Shaping a helical minibinder for a flavohemoprotein

The starting design is a 69-residue, three-helix minibinder, and its target is a flavohemoprotein from Gammaproteobacteria. Every structure and outcome here comes from computational prediction, and no binding has been measured.

Target sequence: MNQHNLEIFNRSLQRVTSSPAFFDCFYDNFINQSDEISRFFKNRDMAQLKKKLRETLFMLAETAEGRPGLTLYIEMLGRIHKRLNVQRKHFNMWEEALLEAVKIYDDEYDDEVLAAWLYVIDEVIETMFSALEEARLKAS

Starting design: EEEEEDDDDDDASEFLLFFALFFFFLLINRALRRGASAETLEKIYDSYERVVKNNSADDFFDFWDKYSP

Predicted complex (target, then binder):
């Protein structure tokens, strides 16, 4: 893991999450992207959803910094009989909504901040998808 | 009518499955870093499996709420 990008990412994360409006911005961007996303969050407690996004971002940061336990994760995924049809397009929508909010709420936003967010998020997501693919191959 | 498993399989179901997988990956990773017991790790898996099997937003938000700090 690139420590330079991790440091930039973590500082940016601290800056944007210090503003409660950052979370409102993300959900406004995300929910309004499509009717399907809007329906998923309909009638949910938005204060709770903002708290959960904050926790999710900090767990993502921890995962990017630490070494994930892939062996158990792959084994657990292999137990699921239902085909997991998870596609990158939904990640792209989530990431886009998030990065637009970062751009607005990070007072120090620049190309280096953008690159750090992309590096950290894509590293975690690529690891997640690679492990899923390995689980599919072992289950065949 | 009996569309539990195949209705909205395109975007809505895949959207739910993406979030469930993403959150499960983050939770398992955090639990392992914190030295969680095998029992705790299995409980996290059981909650995730329920979301996937039921394809249920309510089950996802219960899963998400259960493992909040």
């Amino acid at each position: 893991m690139n420590q330079h990008n991790l440091e930039i990412f973590n500082r940016s994360l601290q800056r944007v999450t210090s503003s409660p409006a950052f979370f409102d911005c993300f959900y406004d961007n995300f929910i309004n992207q499509s009717d399907e996303i809007s329906r998923f969050f309909k009638n949910r407690d938005m204060a709770q959803l903002k708290k959960k996004l904050r926790e999710t971002l900090f767990m993502l940061a921890e995962t990017a910094e630490g070494r994930p336990g892939l062996t158990l994760y792959i084994e657990m995924l292999g137990r699921i009989h239902k085909r997991l049809n998870v596609q990158r397009k939904h990640f792209n929508m989530w990431e886009e909504a998030l990065l637009e909010a970062v751009k607005i709420y990070d007072d120090e936003y620049d190309d280096e901040v953008l690159a750090a967010w992309l590096y950290v998020i894509d590293e975690v997501i690529e690891t997640m998808f690679s492990a899923l693919e390995e689980a599919r191959l072992k289950a065949s | 009518e009996e569309e539990e498993e195949d209705d909205d399989d395109d975007d809505a179901s895949e959207f739910l499955l993406f979030f469930a997988l993403f959150f499960f990956f983050l939770l398992i990773n955090r639990a392992l870093r914190r030295g969680a017991s095998a029992e705790t790790l299995e409980k996290i898996y059981d909650s995730y499996e329920r979301v996937v099997k039921n394809n249920s937003a309510d089950d996802f938000f219960d899963f998400w709420d259960k493992y909040s700090p």

The binder's first helix, rich in phenylalanine and leucine, lies against a broad hydrophobic surface that includes the target's Phe30, Met59, Tyr73, Trp94 and Met128. Its second helix runs past target Met76, Arg79 and Ile80, while its third covers Phe40 and forms salt bridges with Arg44 and Lys52.

Each round is compared with the reference, the best design so far. Replaced residues always belong to the binder, and the partners they touch belong to the target.

Round 1. Glu5→Gln removes a charge from the binder's acidic opening loop, at a position with no lasting target contact. In silico, this should not alter affinity. The glutamine finds no partner either, which probably explains the result, and the starting design remains the reference.

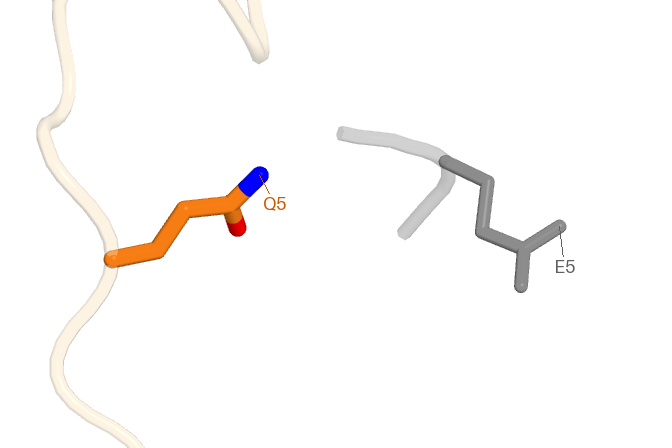
Glu5→Gln, with no target residue near enough to draw; in the close-ups, old side chains are gray, new ones orange and target residues blue. The close-ups each come from a single predicted structure, whose polar contacts are dashed; some don't hold up in repeat predictions, and the text doesn't count them.

Round 2. Glu14→Leu replaces a first-helix residue that hydrogen-bonds to Asn85 and touches Gln87. The variant's predicted affinity seems the same as the reference's. Leucine gives up the hydrogen bond but rests against Asn85 and His90, so the carboxylate appears dispensable. Glu14 stays.

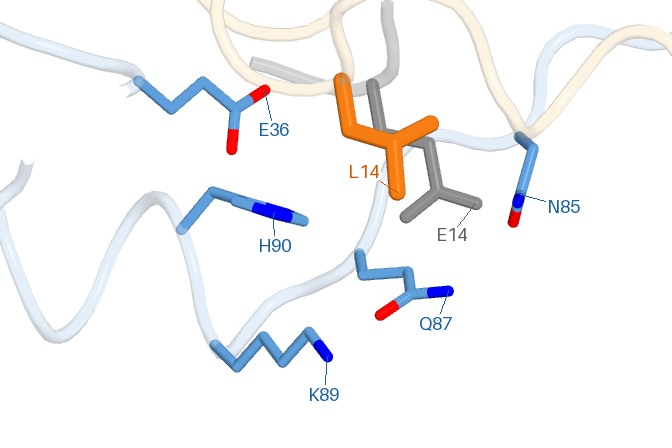
Glu14→Leu near target Asn85, Gln87 and His90.

Round 3. Asp10→Tyr puts an aromatic ring early in the first helix, where the aspartate has no regular partner. The variant is predicted to be affinity-preserving. Tyrosine also fails to engage the target, leaving its extra surface apparently unused, and is not kept.

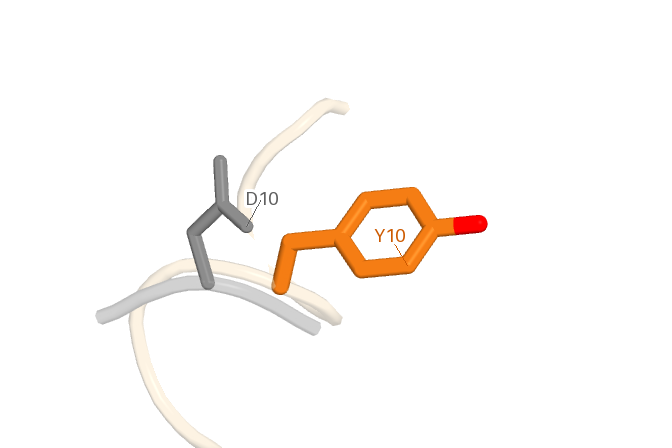
Asp10→Tyr, with no target residue close enough to show.

Round 4. Phe15→Tyr/Arg34→Lys changes two first-helix residues. Phe15 sits among Phe30, Ile37, Phe40, Phe41 and His90, while Arg34 only grazes Glu62. The pair is expected to leave the complex about as stable as before. Tyr15 keeps Ile37 and His90 but trades the phenylalanines for Glu36, and Lys34 makes no lasting contact. The site seems to accept a more polar ring, though the reference is unchanged.

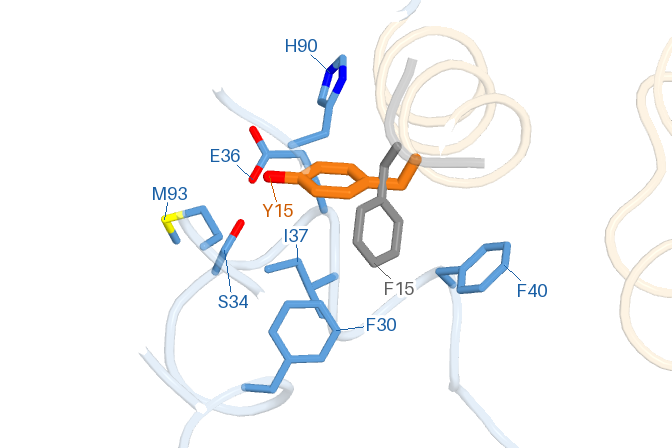
Phe15→Tyr among target Phe30, Glu36, Ile37, Phe40 and His90.

Round 5. Asp11→Glu/Leu16→Val lengthens one first-helix side chain and shortens another. Asp11 forms a salt bridge with Lys89 but also lies near the negatively charged Glu36, and Leu16 touches Phe40. For predicted binding, the pair is beneficial, and it becomes the new reference. Glu11 has no firm contact in this model, while Val16 still reaches Phe40. Nearby, binder Glu14 gains a hydrogen bond to target His90, and binder Phe15 meets Met93. Relief of charge repulsion may outweigh the lost salt bridge, but neither replacement can be credited alone.

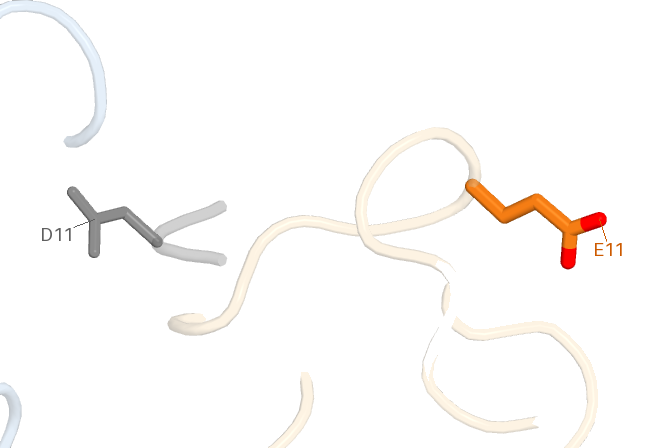
Asp11→Glu, with no target residue within drawing range.

Round 6. Phe15→Lys/Trp64→Tyr alters aromatic residues on the first and third helices. Phe15 now contacts Phe30, Glu36, Ile37, Phe40, His90 and Met93, while Trp64 lies against Leu49 and Lys52 and hydrogen-bonds to Thr56. In silico, the pair should lower affinity sharply, and it is discarded. Lys15 retains only Met93, whereas Tyr64 keeps Leu49 and Lys52 and finds a hydrogen bond to Tyr27. Since tyrosine was tolerated at position 15, swapping the ring for a charge in this largely nonpolar pocket is the likelier cause, although Tyr64 may contribute.

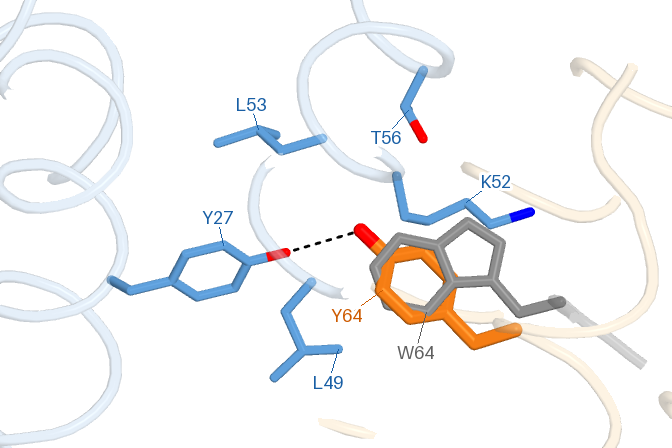
Trp64→Tyr beside target Tyr27, Leu49, Lys52 and Thr56.

Round 7. Glu14→Ser/Phe61→Ile shrinks two side chains. Glu14 hydrogen-bonds to His90, and Phe61, on the third helix, touches Phe40, Phe41, Arg44 and Leu49. Compared with the reference, modelled affinity appears the same. Ser14 bonds to the backbone of Asn85, while Ile61 holds only Phe40 and Arg44. A smaller hydrophobic group may suffice there, but neither replacement is carried forward.

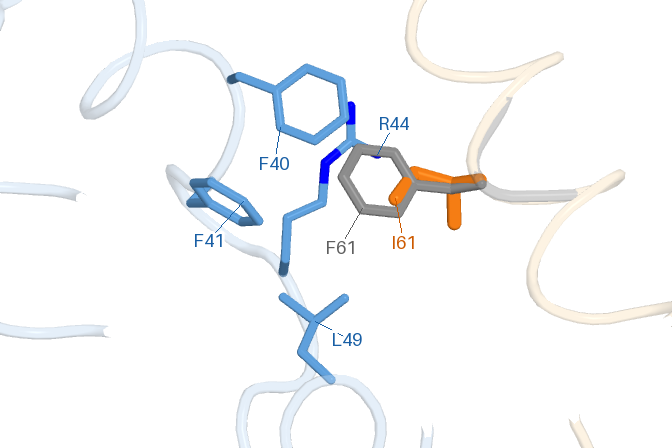
Phe61→Ile with target Phe40, Phe41, Arg44 and Leu49.

Round 8. Phe24→Met/Tyr45→Trp changes residues that face the same target helix. Phe24 touches Tyr73, Met76 and Leu77, and Tyr45, from the binder's second helix, covers Met76, Arg79 and Ile80. The variant is predicted to be affinity-lowering and is dropped. Met24 keeps only Tyr73, while Trp45 adds Leu77 to the tyrosine's partners. Flexible methionine may fill the space less well than a flat ring, or tryptophan may crowd it; the pairing cannot tell these apart.

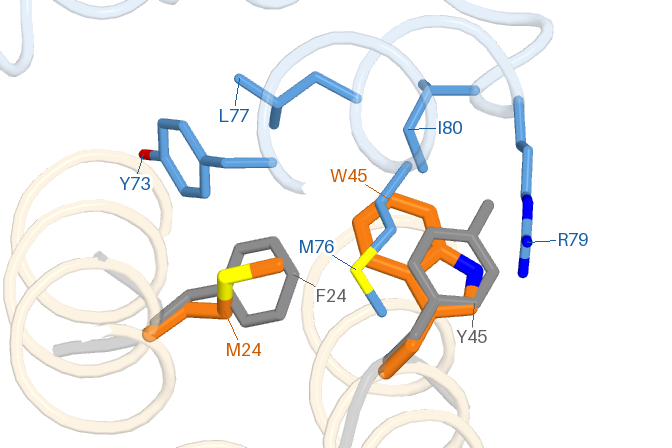
Phe24→Met/Tyr45→Trp along target Tyr73, Met76, Leu77, Arg79 and Ile80.

Round 9. Glu14→Asn puts a shorter, neutral side chain where glutamate hydrogen-bonds to His90. This is expected to leave the strength of the complex unchanged. Asparagine still touches the histidine, without the bond. With leucine and serine also tolerated, position 14 seems to demand no particular chemistry, and the reference stands.

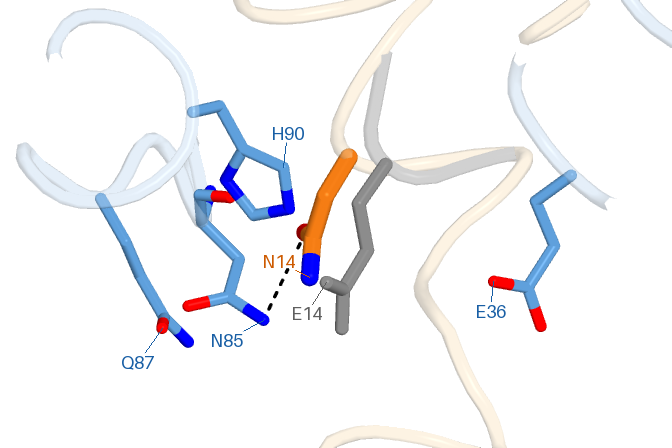
Glu14→Asn near target Asn85, Gln87 and His90.

Round 10. Val16→Ile/Asn29→Gln adds a carbon to each of two first-helix residues. Val16 touches Phe40, and Asn29 meets Thr63 and Pro68. As far as predicted binding goes, the pair is neutral. Both keep their partners, and Gln29 adds a hydrogen bond to the backbone of Gly69. Losses elsewhere, including the bond from binder Glu14 to His90, may offset that gain. Neither is kept.

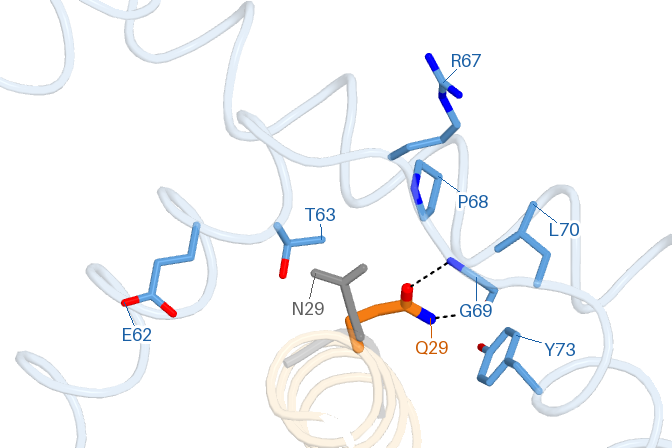
Asn29→Gln beside target Thr63, Pro68 and Gly69.

Round 11. Phe22→Leu removes a first-helix ring nestled among Leu60, Trp94, Ile125 and Met128. In silico, affinity should stay about the same. Leucine retains only Met128, so the contacts do not explain why the change costs so little. Phe22 remains.

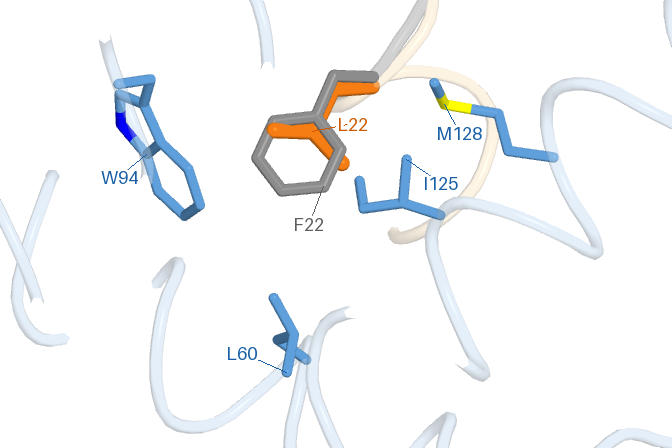
Phe22→Leu among target Leu60, Trp94, Ile125 and Met128.

Round 12. Leu21→Thr introduces a small polar side chain where leucine contacts Leu77, Val86 and Met128. The variant's predicted affinity is higher than the reference's, and it becomes the new reference. Thr21 touches Val86 and Leu132, and its backbone accepts a hydrogen bond from Tyr73. The smaller side chain plausibly lets the first helix settle where the tyrosine's hydroxyl can reach it.

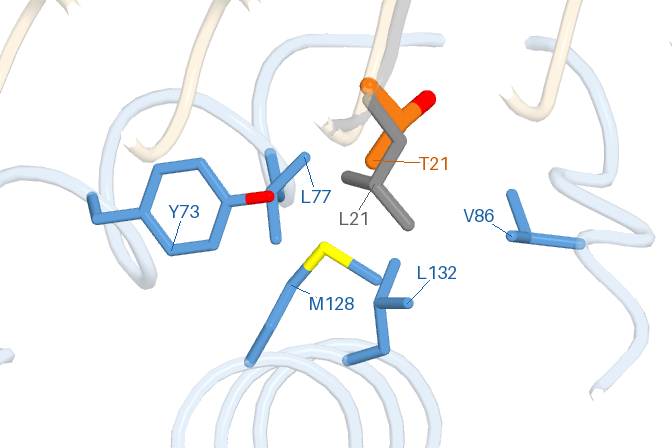
Leu21→Thr with target Tyr73, Leu77, Val86, Met128 and Leu132.

Round 13. Asn55→His changes the loop between the binder's second and third helices, where asparagine just brushes Lys82. The variant is computed to be affinity-preserving. Histidine makes the same glancing contact, probably too peripheral to matter, and is not adopted.

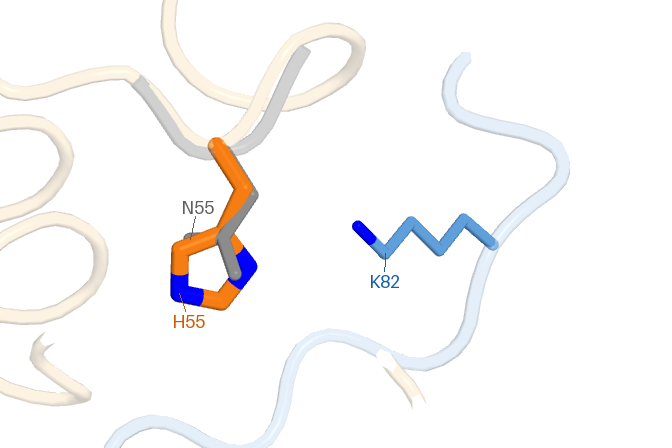
Asn55→His near target Lys82.

Round 14. Thr21→Trp/Leu27→Ile enlarges one first-helix residue and moves the branch point of another. Thr21 contacts Tyr73, Val86 and Leu132, while Leu27 leans on Met59. The pair is expected to weaken the complex, so the reference holds. Trp21 hydrogen-bonds to Tyr73 and touches Val86, Met128, Phe129 and Leu132, but Ile27 hardly reaches Met59. Binder Phe22, Phe23 and Phe25 lose Ile125, Met59 and Leu70, respectively. The bulky ring may displace the helix, which would fit the predicted gain with threonine, though Ile27 could share responsibility.

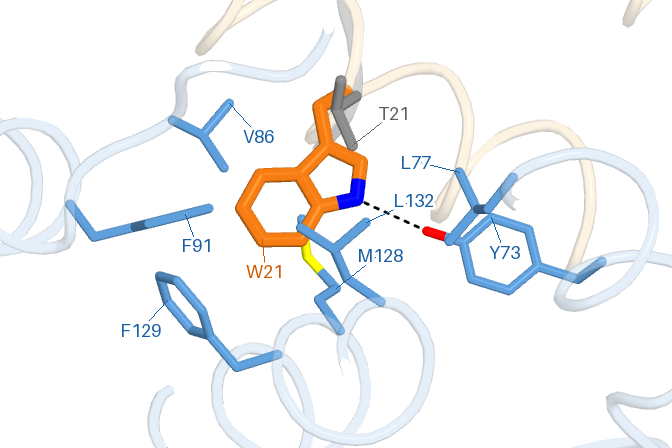
Thr21→Trp among target Tyr73, Val86, Met128, Phe129 and Leu132.

Round 15. Leu26→Val/Tyr45→Leu trims residues on the first and second helices. Leu26 touches Met59, Leu60 and Thr63, and Tyr45 spans Met76, Arg79 and Ile80. For modelled binding, the pair is neutral. Val26 loses Leu60 and Leu45 loses Arg79, but both keep their other partners, suggesting that modest nonpolar coverage is enough. Neither is carried forward.

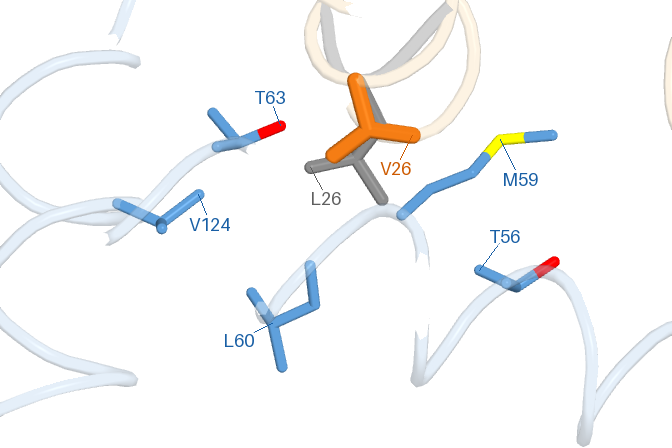
Leu26→Val beside target Met59, Leu60 and Thr63.

Round 16. Ala12→Glu adds a charge to the first helix, where alanine only skims Glu36. In silico, this should not change affinity. The glutamate makes just a fleeting contact with Phe40 and probably points mostly into solvent. Ala12 stays.

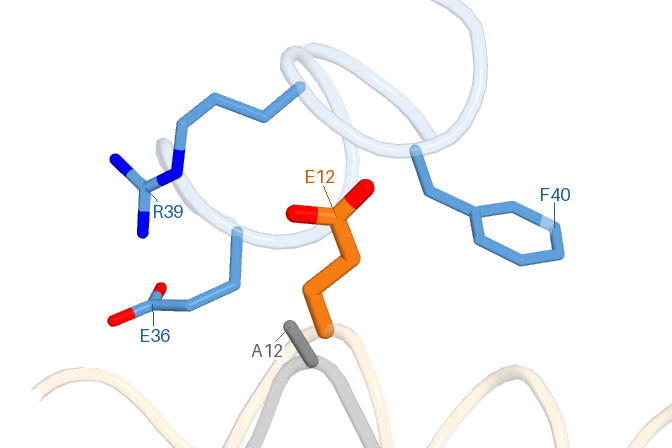
Ala12→Glu near target Glu36, Arg39 and Phe40.

The best design overall is the one from round 12, carrying Asp11→Glu/Leu16→Val/Leu21→Thr. It is predicted to bind better than the starting design, and its interface is modelled with confidence.

Final design: EEEEEDDDDDEASEFVLFFATFFFFLLINRALRRGASAETLEKIYDSYERVVKNNSADDFFDFWDKYSP

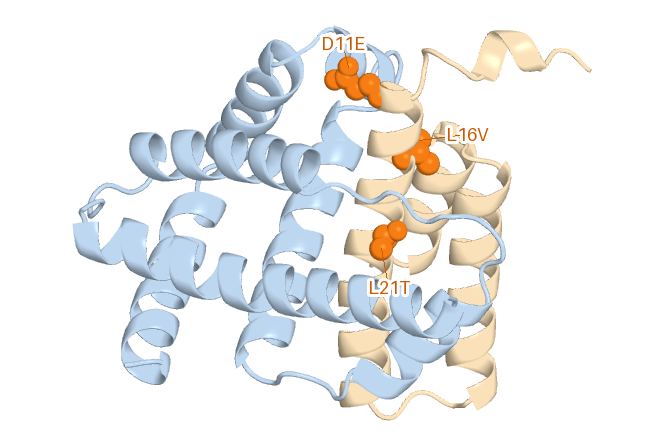
The final complex, with the target pale blue, the binder pale orange and the side chains that differ from the start as orange spheres.

For this target, the predictions favor a hydrophobic first helix. Binder Phe15, Phe18, Phe19, Phe22, Phe24 and Phe25 cover much of the interface, although positions 18, 19 and 25 were never varied. Position 15 appears to suit an aromatic ring near target Ile37 and His90, and phenylalanine is the safer choice at 24, facing Tyr73 and Met76. Position 21 does best with the small threonine, its backbone bonded to target Tyr73. Glu11 and Val16 are favored as a pair.

Binder positions 22, 26, 45 and 61 accept smaller nonpolar side chains, while 5, 10, 12, 14 and 55 show little preference among the residues tried. Around the hydrophobic center, the final model pairs binder Arg30 with target Glu55 and Glu62, Glu42 with Arg79, Asp58 with Arg44, and Asp65 with Lys52, though these salt bridges were not directly tested.

The predictions argue most strongly against Lys15 with Tyr64, and also against Met24 with Trp45 and Trp21 with Ile27. Because these came in pairs, the lessons remain inferences: keep charge out of the pocket around position 15, preserve the ring at 24, and avoid extra bulk at 21.